Side-chain swaps in an antibody Fv against the KH-like domain of Der

The binder covers a mostly helical surface on the KH-like domain of the GTPase Der from Francisella tularensis subsp. holarctica. Leucines and a phenylalanine form a hydrophobic patch there, beside a run of acidic and basic residues that continues from a helix into a loop. All structures and binding outcomes here are computed; none of these antibodies has been made or assayed.

Target sequence: KKITTADATRLMQLAVEAHSPPMVGKFRIKLKYAHVGGHNPPVIVIHGNQVSRLPNSYKRYLENFFREALDFRGTPIVFEFKQSE

Starting Fv: VH: QVQLVQSGAEVKKPGASVKVSCKASGYNILAYNMHWVRQAPGQGLEWMGRIGNLLNEPKYAPRLQDRVTMTRDTSTSTVYMELSSLRSEDTAVYYCAREEHNSLDYWGQGTTVTVSS VL: DVVMTQSPLSLPVTLGQPASISCKSSQSLLLSDGRTYLNWFQQRPGQSPRRLIYWASNRASGVPDRFSGSGSGTDFTLKISRVEAEDVGVYYCMQSVQDPWTFGQGTRLEIK

In silico complex, binder last:
Amino acid sequence: KKITTADATRLMQLAVEAHSPPMVGKFRIKLKYAHVGGHNPPVIVIHGNQVSRLPNSYKRYLENFFREALDFRGTPIVFEFKQSE
Amino acid sequence: QVQLVQSGAEVKKPGASVKVSCKASGYNILAYNMHWVRQAPGQGLEWMGRIGNLLNEPKYAPRLQDRVTMTRDTSTSTVYMELSSLRSEDTAVYYCAREEHNSLDYWGQGTTVTVSS
Amino acid sequence: DVVMTQSPLSLPVTLGQPASISCKSSQSLLLSDGRTYLNWFQQRPGQSPRRLIYWASNRASGVPDRFSGSGSGTDFTLKISRVEAEDVGVYYCMQSVQDPWTFGQGTRLEIK
């Protein structure tokens, strides 16, 4: 299944709308956009501010959200988080 | 608070079609798959299919795939299930149910469809 | 299709006593992600089904802790540690490992 940058970003936005990333101290974590970074397994690259602070529980939430949205039962999805410039 | 509110009861003749609505509130329907499950009187539960979220096409149970169509209207936050060429064995309560954790977390109140001559 | 077989189909119990419901699948419900795609639902008389358990052993939000799910592979059990009057109804297992999703026949729990 082929996923565009627009699709990946839209799914990320829907995930955030359903459950926002938590504040870590006074820092607000912001996810800006997402794209596909590879296949076999699928790699989703998420760019944003303060993304190194995301808790593992939120990263698992994103994995579950994308797997259900993409109908990938049993398929692992790899996430990479990159600080935006 | 997530709610799924279905359209009212229907009485149909064999050969007709029925279209059941499921209005969702408390979340964005593009974020979750929506399933339809039916239950004939005194019987168990039968999965009919699902309409996918943003990117997924509908998937239907093979027994029903030539007669069932699921659609959505995001502007009204409503999902529809249409079953054509109705038969007496289609008499059942029809439920919509939202997918979460590869399961069904919220269910509509059910819509009774009676097919009788 | 994955066939789901429940036993017993009728389960009379005394209030305050435990109850146990078996569900067996015709093939493994475990996938390579380490999850077991087995669900339990409760349907009280005249009501819509209600989720009890997902991923074989995870209790859904708002479900009392007297309900527990266990098992793996093809053999699963729903246990109620102390049956209460409100537990009367029909219990269904369901697999979500592959399409079509399929349910067991149901187990009717009644108070003696």

Binder residues are labelled HC (heavy chain) or LC (light chain), and unlabelled residues are the target's. Numbering is sequential along each chain. At the start, CDR-H1 and CDR-H2 cover the hydrophobic patch, CDR-H3 meets Glu68, and the LC lies mainly over Arg67, Arg73 and Gly74. Each mutant is built on and compared with the incumbent, the best design so far.

HC Gly52 to Leu, in CDR-H2, is predicted to bind far better, and the mutant becomes the incumbent. Glycine has no lasting contact, whereas leucine rests against Asp71. HC Ala31 now reaches Leu14, HC Leu55 meets Leu70, and HC Asn33 hydrogen-bonds to the Glu68 backbone, while HC Asn28, HC Leu30 and HC Asn53 let go of Glu17, Leu14 and Ala69, respectively. The larger, less flexible residue may fill a gap and reseat the neighbouring loops.

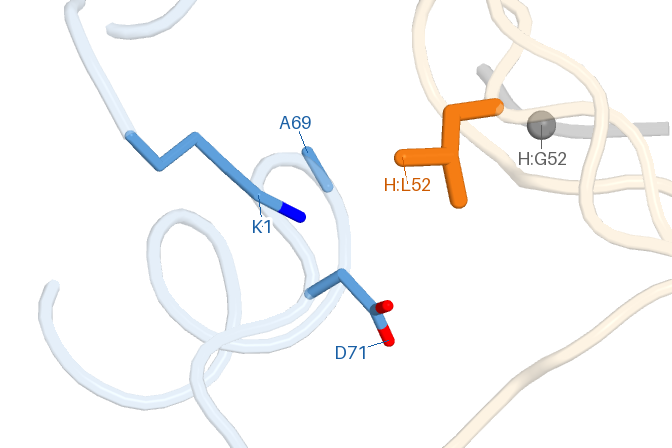
HC Gly52 to Leu, with the old residue in gray, the new in orange, and target Lys1, Ala69 and Asp71 in blue. Throughout, dashed lines are the polar contacts of just the one model drawn; the description keeps to bonds found in a majority of the models.

LC Ser32 to Thr, in CDR-L1, is predicted to be neutral. Serine hydrogen-bonds to the Gly74 backbone and threonine only grazes that residue, so the bond appears to be worth little.

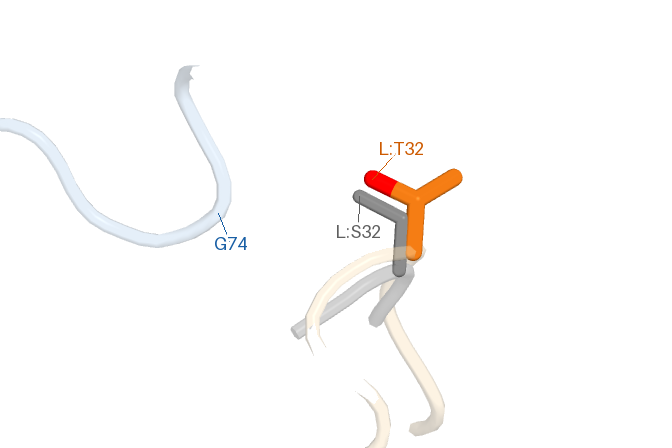
LC Ser32 to Thr, with target Gly74.

Swapping HC Asn28 to His in CDR-H1 leaves predicted binding about the same. Both side chains lie against Leu14, where the ring seems to offer nothing beyond the amide.

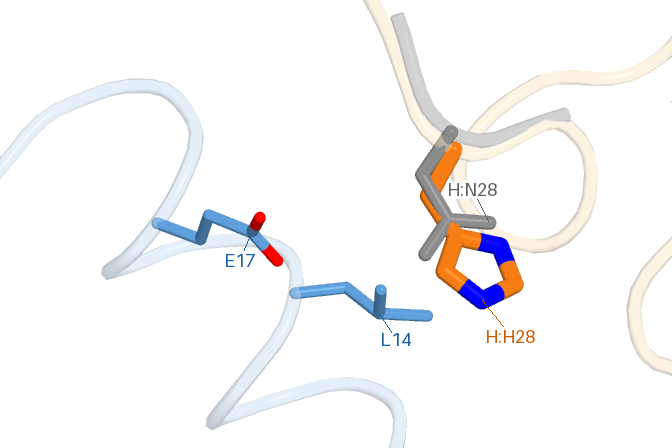
HC Asn28 to His, with target Leu14 and Glu17.

HC Arg50 to Leu, in CDR-H2, brings no clear predicted change. A salt bridge to Asp71 disappears, but so does a close approach to the like-charged Arg73. HC Lys59 takes over the pairing with Asp71 and the LC Ser96 backbone bonds to Arg73, although LC Asp99 now sits near Asp71. These effects plausibly cancel.

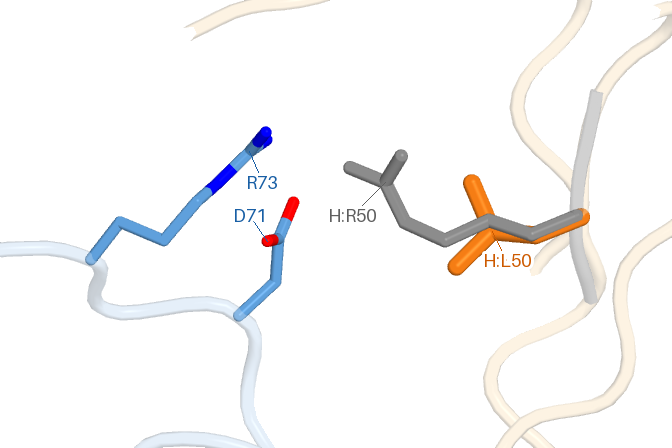
HC Arg50 to Leu, with target Asp71 and Arg73.

In CDR-L1, LC Tyr37 to Ala is predicted to bind about as well as the incumbent. Alanine gives up the ring's contact with Arg73 and a hydrogen bond to the Gly74 backbone, and LC Leu31 also leaves Arg73. LC Arg35 loses its bond to Asn64 but escapes the nearby charge of Arg67. The contacts do not readily explain why so much loss is tolerated.

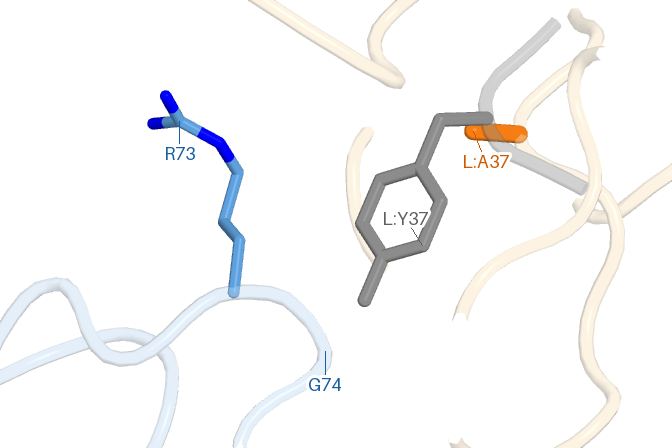
LC Tyr37 to Ala, with target Arg73 and Gly74.

The CDR-H3 swap HC Glu99 to Asp is predicted to be neutral. The shorter acid withdraws from the like-charged Glu68. HC His101 gains a hydrogen bond to Glu68 and HC Lys59 pairs with Asp71, while HC Asn102 trades its backbone bond to Glu68 for contact with Arg73, apparently an even exchange overall.

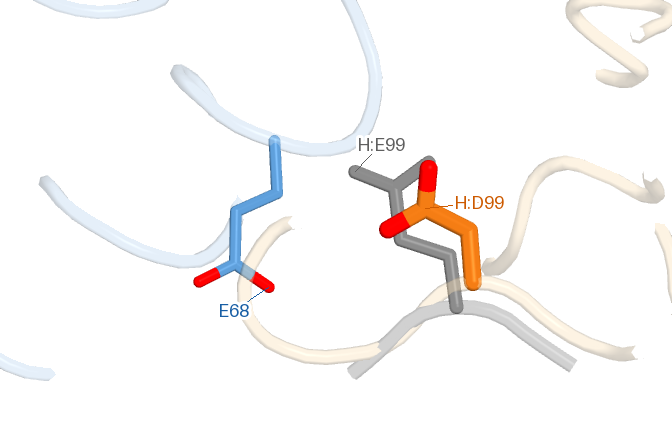
HC Glu99 to Asp, with target Glu68.

Together, HC Lys59 to Gln in CDR-H2 and LC Gln98 to Glu in CDR-L3 give a predicted loss. The HC swap replaces a like-charge approach to Lys1 with a hydrogen bond to Asp71, and LC residue 98 only skims Arg73 in either form. These seemingly favorable contacts do not account for the result, and neither swap can be singled out.

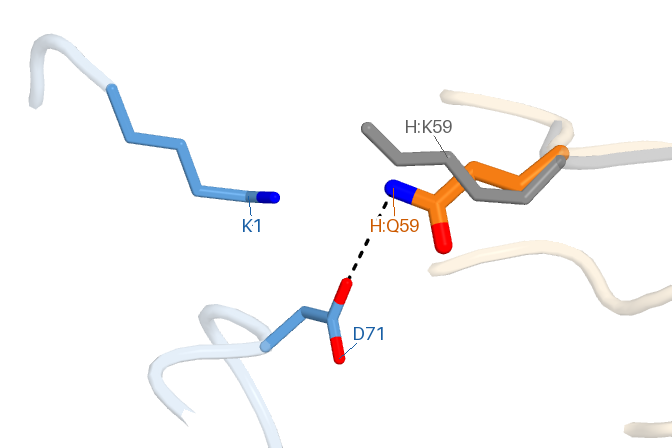
HC Lys59 to Gln, with target Lys1 and Asp71.

With LC Ser32 to Asn, predicted binding is essentially unchanged. As with threonine, the bond to the Gly74 backbone is lost, again suggesting that it is dispensable. Elsewhere, the LC Ser96 backbone picks up a bond to Arg73.

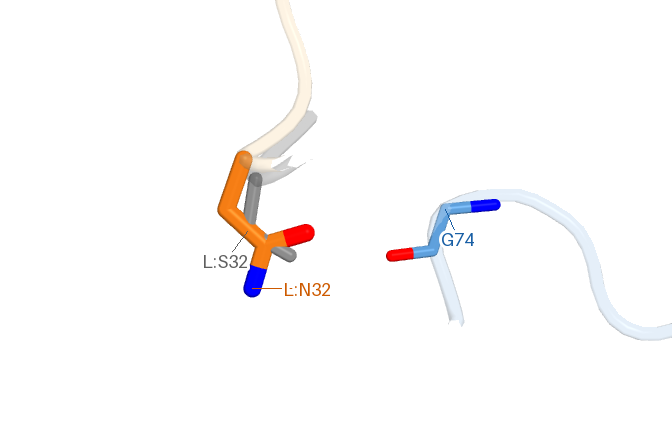
LC Ser32 to Asn, with target Gly74.

LC Leu31 to Trp, in CDR-L1, is predicted to destabilize the complex. Tryptophan keeps leucine's packing against Arg73 and Gly74 and adds a hydrogen bond to the Arg73 backbone, and LC Arg35 moves away from Arg67. However, LC Asp99 loses its salt bridge to Arg73, and LC Ser32 its bond to Gly74. The bulky indole may cost its neighbours more than it contributes.

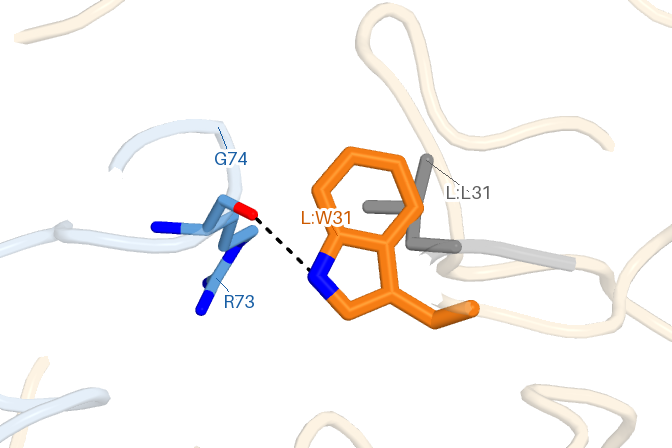
LC Leu31 to Trp, with target Arg73 and Gly74.

A mutant combining HC Asn102 to His in CDR-H3 with LC Leu31 to Arg is predicted to bind worse. Histidine retains the backbone bond to Glu68, adds another hydrogen bond there, and lies against Glu68 and Arg73. Arginine gives up leucine's snug contact with Arg73 and Gly74. Placing a positive charge by Arg73 could be the cost, even with like-charge approaches relieved elsewhere, but the swaps are not separated.

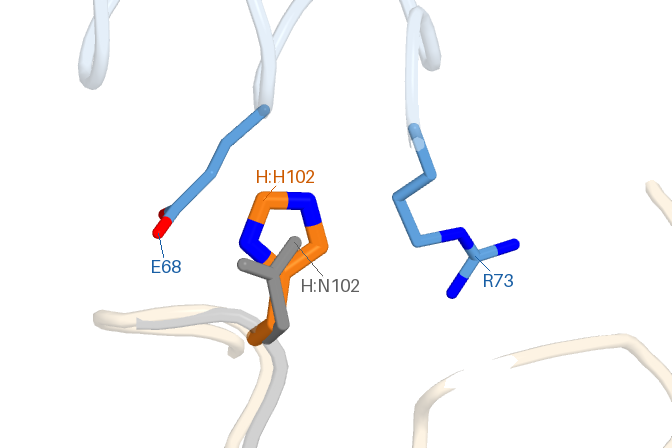
HC Asn102 to His, with target Glu68 and Arg73.

HC Ala31 to Gly, in CDR-H1, is predicted to be beneficial and is carried forward in a new incumbent. Removing the methyl group leaves only glancing contact with Leu14, Phe65 and Ala69, where alanine had packed against the first two. In return, HC Tyr32 settles onto Phe65, and the LC Ser96 backbone bonds to Arg73. Glycine probably provides the room or backbone freedom for the two aromatic rings to meet.

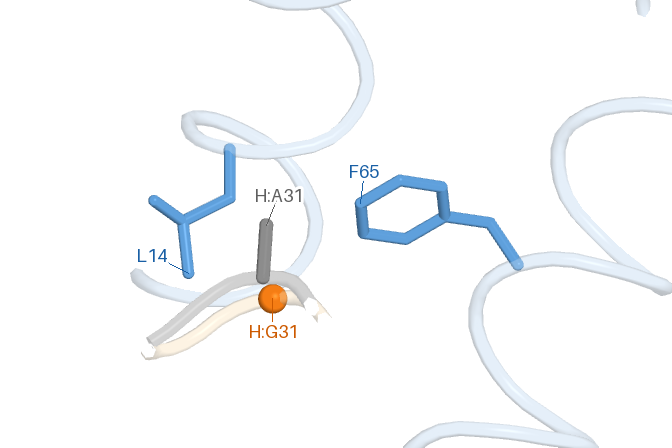
HC Ala31 to Gly, with target Leu14 and Phe65.

LC Val97 to Ile, in CDR-L3, yields neither a predicted gain nor a loss. Both residues merely brush Arg73, so the extra carbon seems to find nothing to engage.

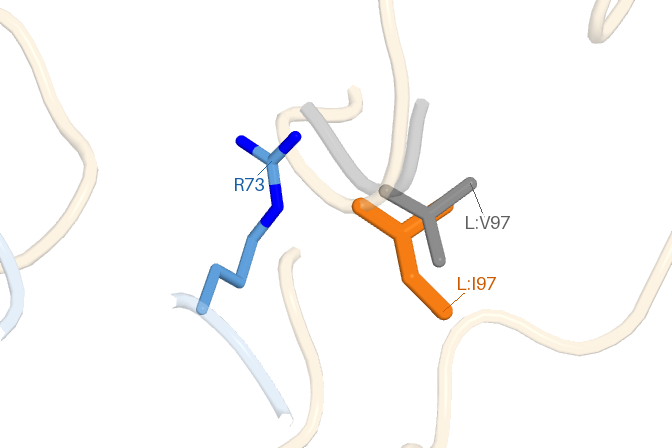
LC Val97 to Ile, with target Arg73.

Pairing HC Asn102 to Trp with LC Trp101 to Leu, in CDR-L3, is predicted to be neutral. The new HC tryptophan spreads over Arg67, Glu68, Phe72 and Arg73 and keeps the backbone bond to Glu68, while LC residue 101 stays at the fringe of Arg73. Either the added packing is worth little or the LC swap offsets it.

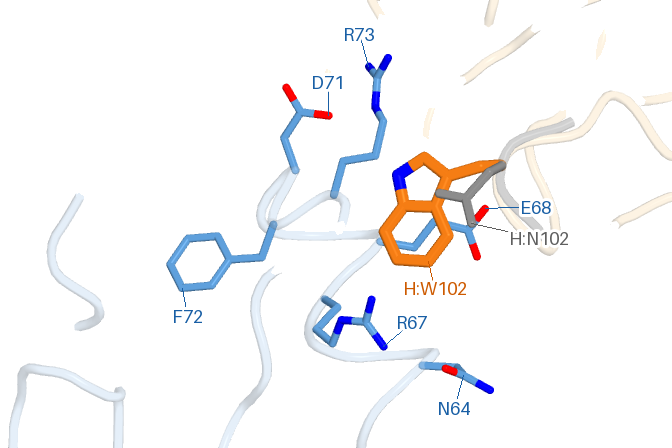
HC Asn102 to Trp, with target residues including Arg67, Glu68, Phe72 and Arg73.

HC Gly31 to Ser is predicted to be deleterious. Serine makes its own contact with Phe65, but HC Tyr32 loses its place there. As with alanine, a small side chain appears to displace a more valuable aromatic contact.

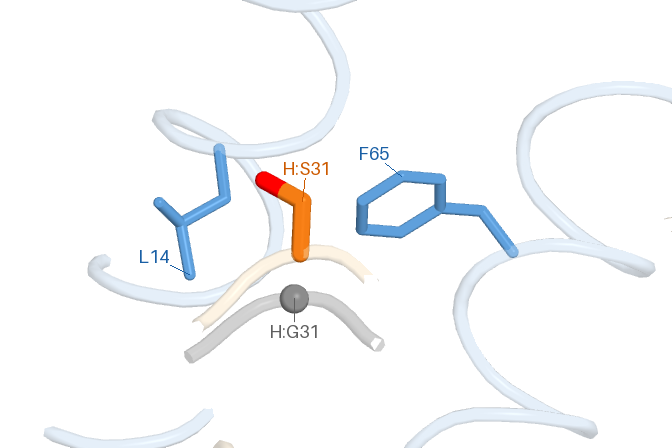
HC Gly31 to Ser, with target Leu14 and Phe65.

Combining HC Gly31 to Ser with HC His101 to Asp, in CDR-H3, also produces a predicted loss. Serine again replaces HC Tyr32 on Phe65, while HC residue 101 keeps its backbone bond to Glu68. The serine alone could explain the result, leaving the aspartate's effect uncertain.

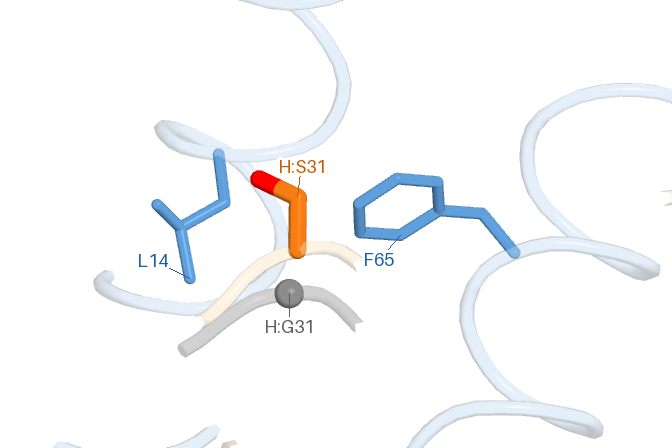
HC Gly31 to Ser in the double mutant, with target Leu14 and Phe65.

HC Gly31 to Tyr with LC Tyr37 to His is predicted to bind far worse. The new tyrosine lies across Leu14, Ala18 and Phe65 and hydrogen-bonds to Glu17 and the Leu14 backbone, yet HC Tyr32 comes off Phe65 and HC Asn28 off Leu14. The LC histidine loses contact with Arg73, which HC Asn102 and LC Trp101 engage instead. Since alanine is tolerated at LC position 37 in an earlier incumbent, crowding at HC position 31 is the likelier cause, though unproven.

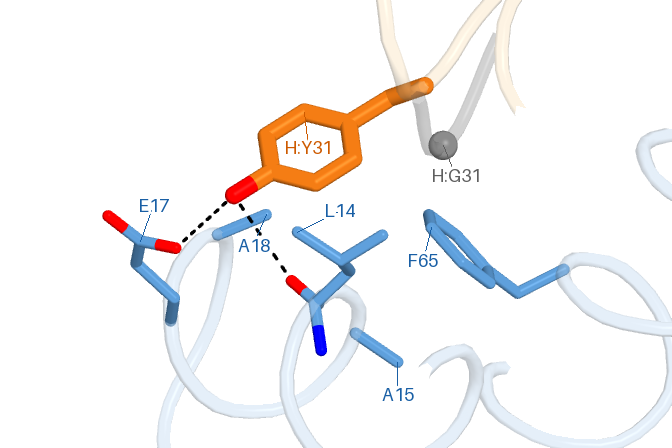
HC Gly31 to Tyr, with target Leu14, Ala15, Glu17, Ala18 and Phe65.

Two CDR-H3 swaps, HC Glu100 to Leu and HC Asn102 to Asp, are together predicted to stabilize the complex, and both enter the incumbent. Aspartate keeps the backbone bond to Glu68 and forms a salt bridge with Arg67, despite lying near the charge of Glu68. HC residue 100 hardly meets Glu68 in either form, but removing its charge may make the new acid easier to accommodate. LC Trp55 gains contact with Asn64, and HC Leu54 leaves Arg10. The credit belongs to the pair.

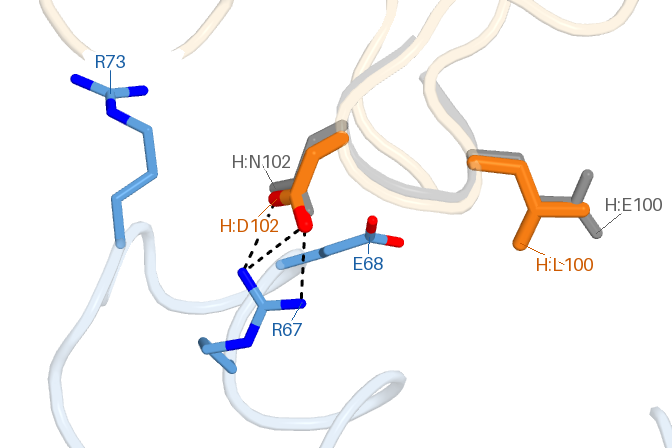
HC Asn102 to Asp and HC Glu100 to Leu, with target Arg67, Glu68 and Arg73.

HC Leu55 to Ile in CDR-H2, with HC Asp102 to Tyr, is predicted to be deleterious. The beta-branched isoleucine largely slips off Leu70. Tyrosine packs against Glu68 and Arg73 but exchanges the Arg67 salt bridge for a hydrogen bond to that residue's backbone. HC Leu30 also leaves Leu14, and LC Arg35 leaves Asn64 and Arg67. Lost hydrophobic packing, the lost salt bridge or both may be responsible.

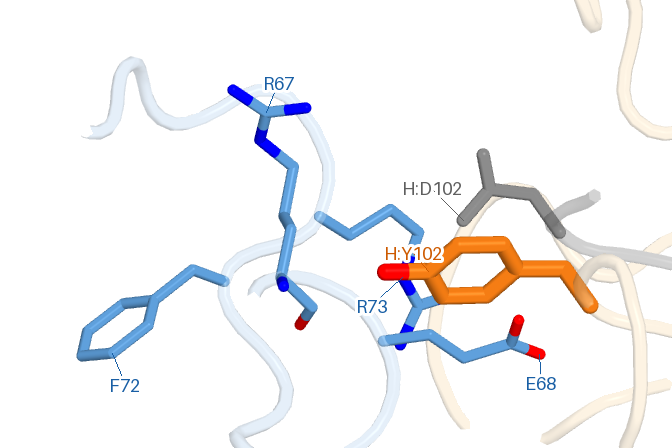
HC Asp102 to Tyr, with target Arg67, Glu68, Phe72 and Arg73.

The best design overall carries HC Gly52 to Leu, HC Ala31 to Gly, HC Glu100 to Leu and HC Asn102 to Asp, with the LC unchanged. It is predicted to bind far better than the start, and its interface is modelled with confidence.

Final Fv: VH: QVQLVQSGAEVKKPGASVKVSCKASGYNILGYNMHWVRQAPGQGLEWMGRILNLLNEPKYAPRLQDRVTMTRDTSTSTVYMELSSLRSEDTAVYYCARELHDSLDYWGQGTTVTVSS VL: DVVMTQSPLSLPVTLGQPASISCKSSQSLLLSDGRTYLNWFQQRPGQSPRRLIYWASNRASGVPDRFSGSGSGTDFTLKISRVEAEDVGVYYCMQSVQDPWTFGQGTRLEIK

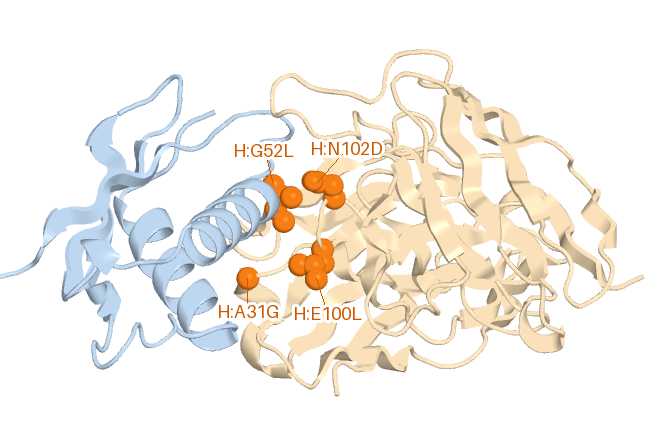
The final complex, with the target in pale blue, the binder in pale orange and side chains that differ from the start as orange spheres.

On the hydrophobic side of this target, the predictions favor glycine at HC position 31, which appears to let HC Tyr32 rest on Phe65, while HC Leu30, HC Leu54 and HC Leu55 cover Leu14, Leu11 and Leu70. Toward the charged side, they favor leucine over glycine at HC position 52, against Asp71, and an aspartate at HC position 102 facing Arg67, accompanied by leucine at HC position 100. The CDR-H3 backbone holds Glu68, and LC Asp99 supplies an acid for Arg73.

The predictions disfavor adding a side chain at HC position 31 and replacing LC Leu31 with tryptophan or, less certainly, arginine. They are indifferent to the single swaps tried at HC positions 28, 50 and 99 and LC positions 32, 37 and 97. Overall, they favor side chains that fit without dislodging their neighbours over large ones that simply touch more of the target.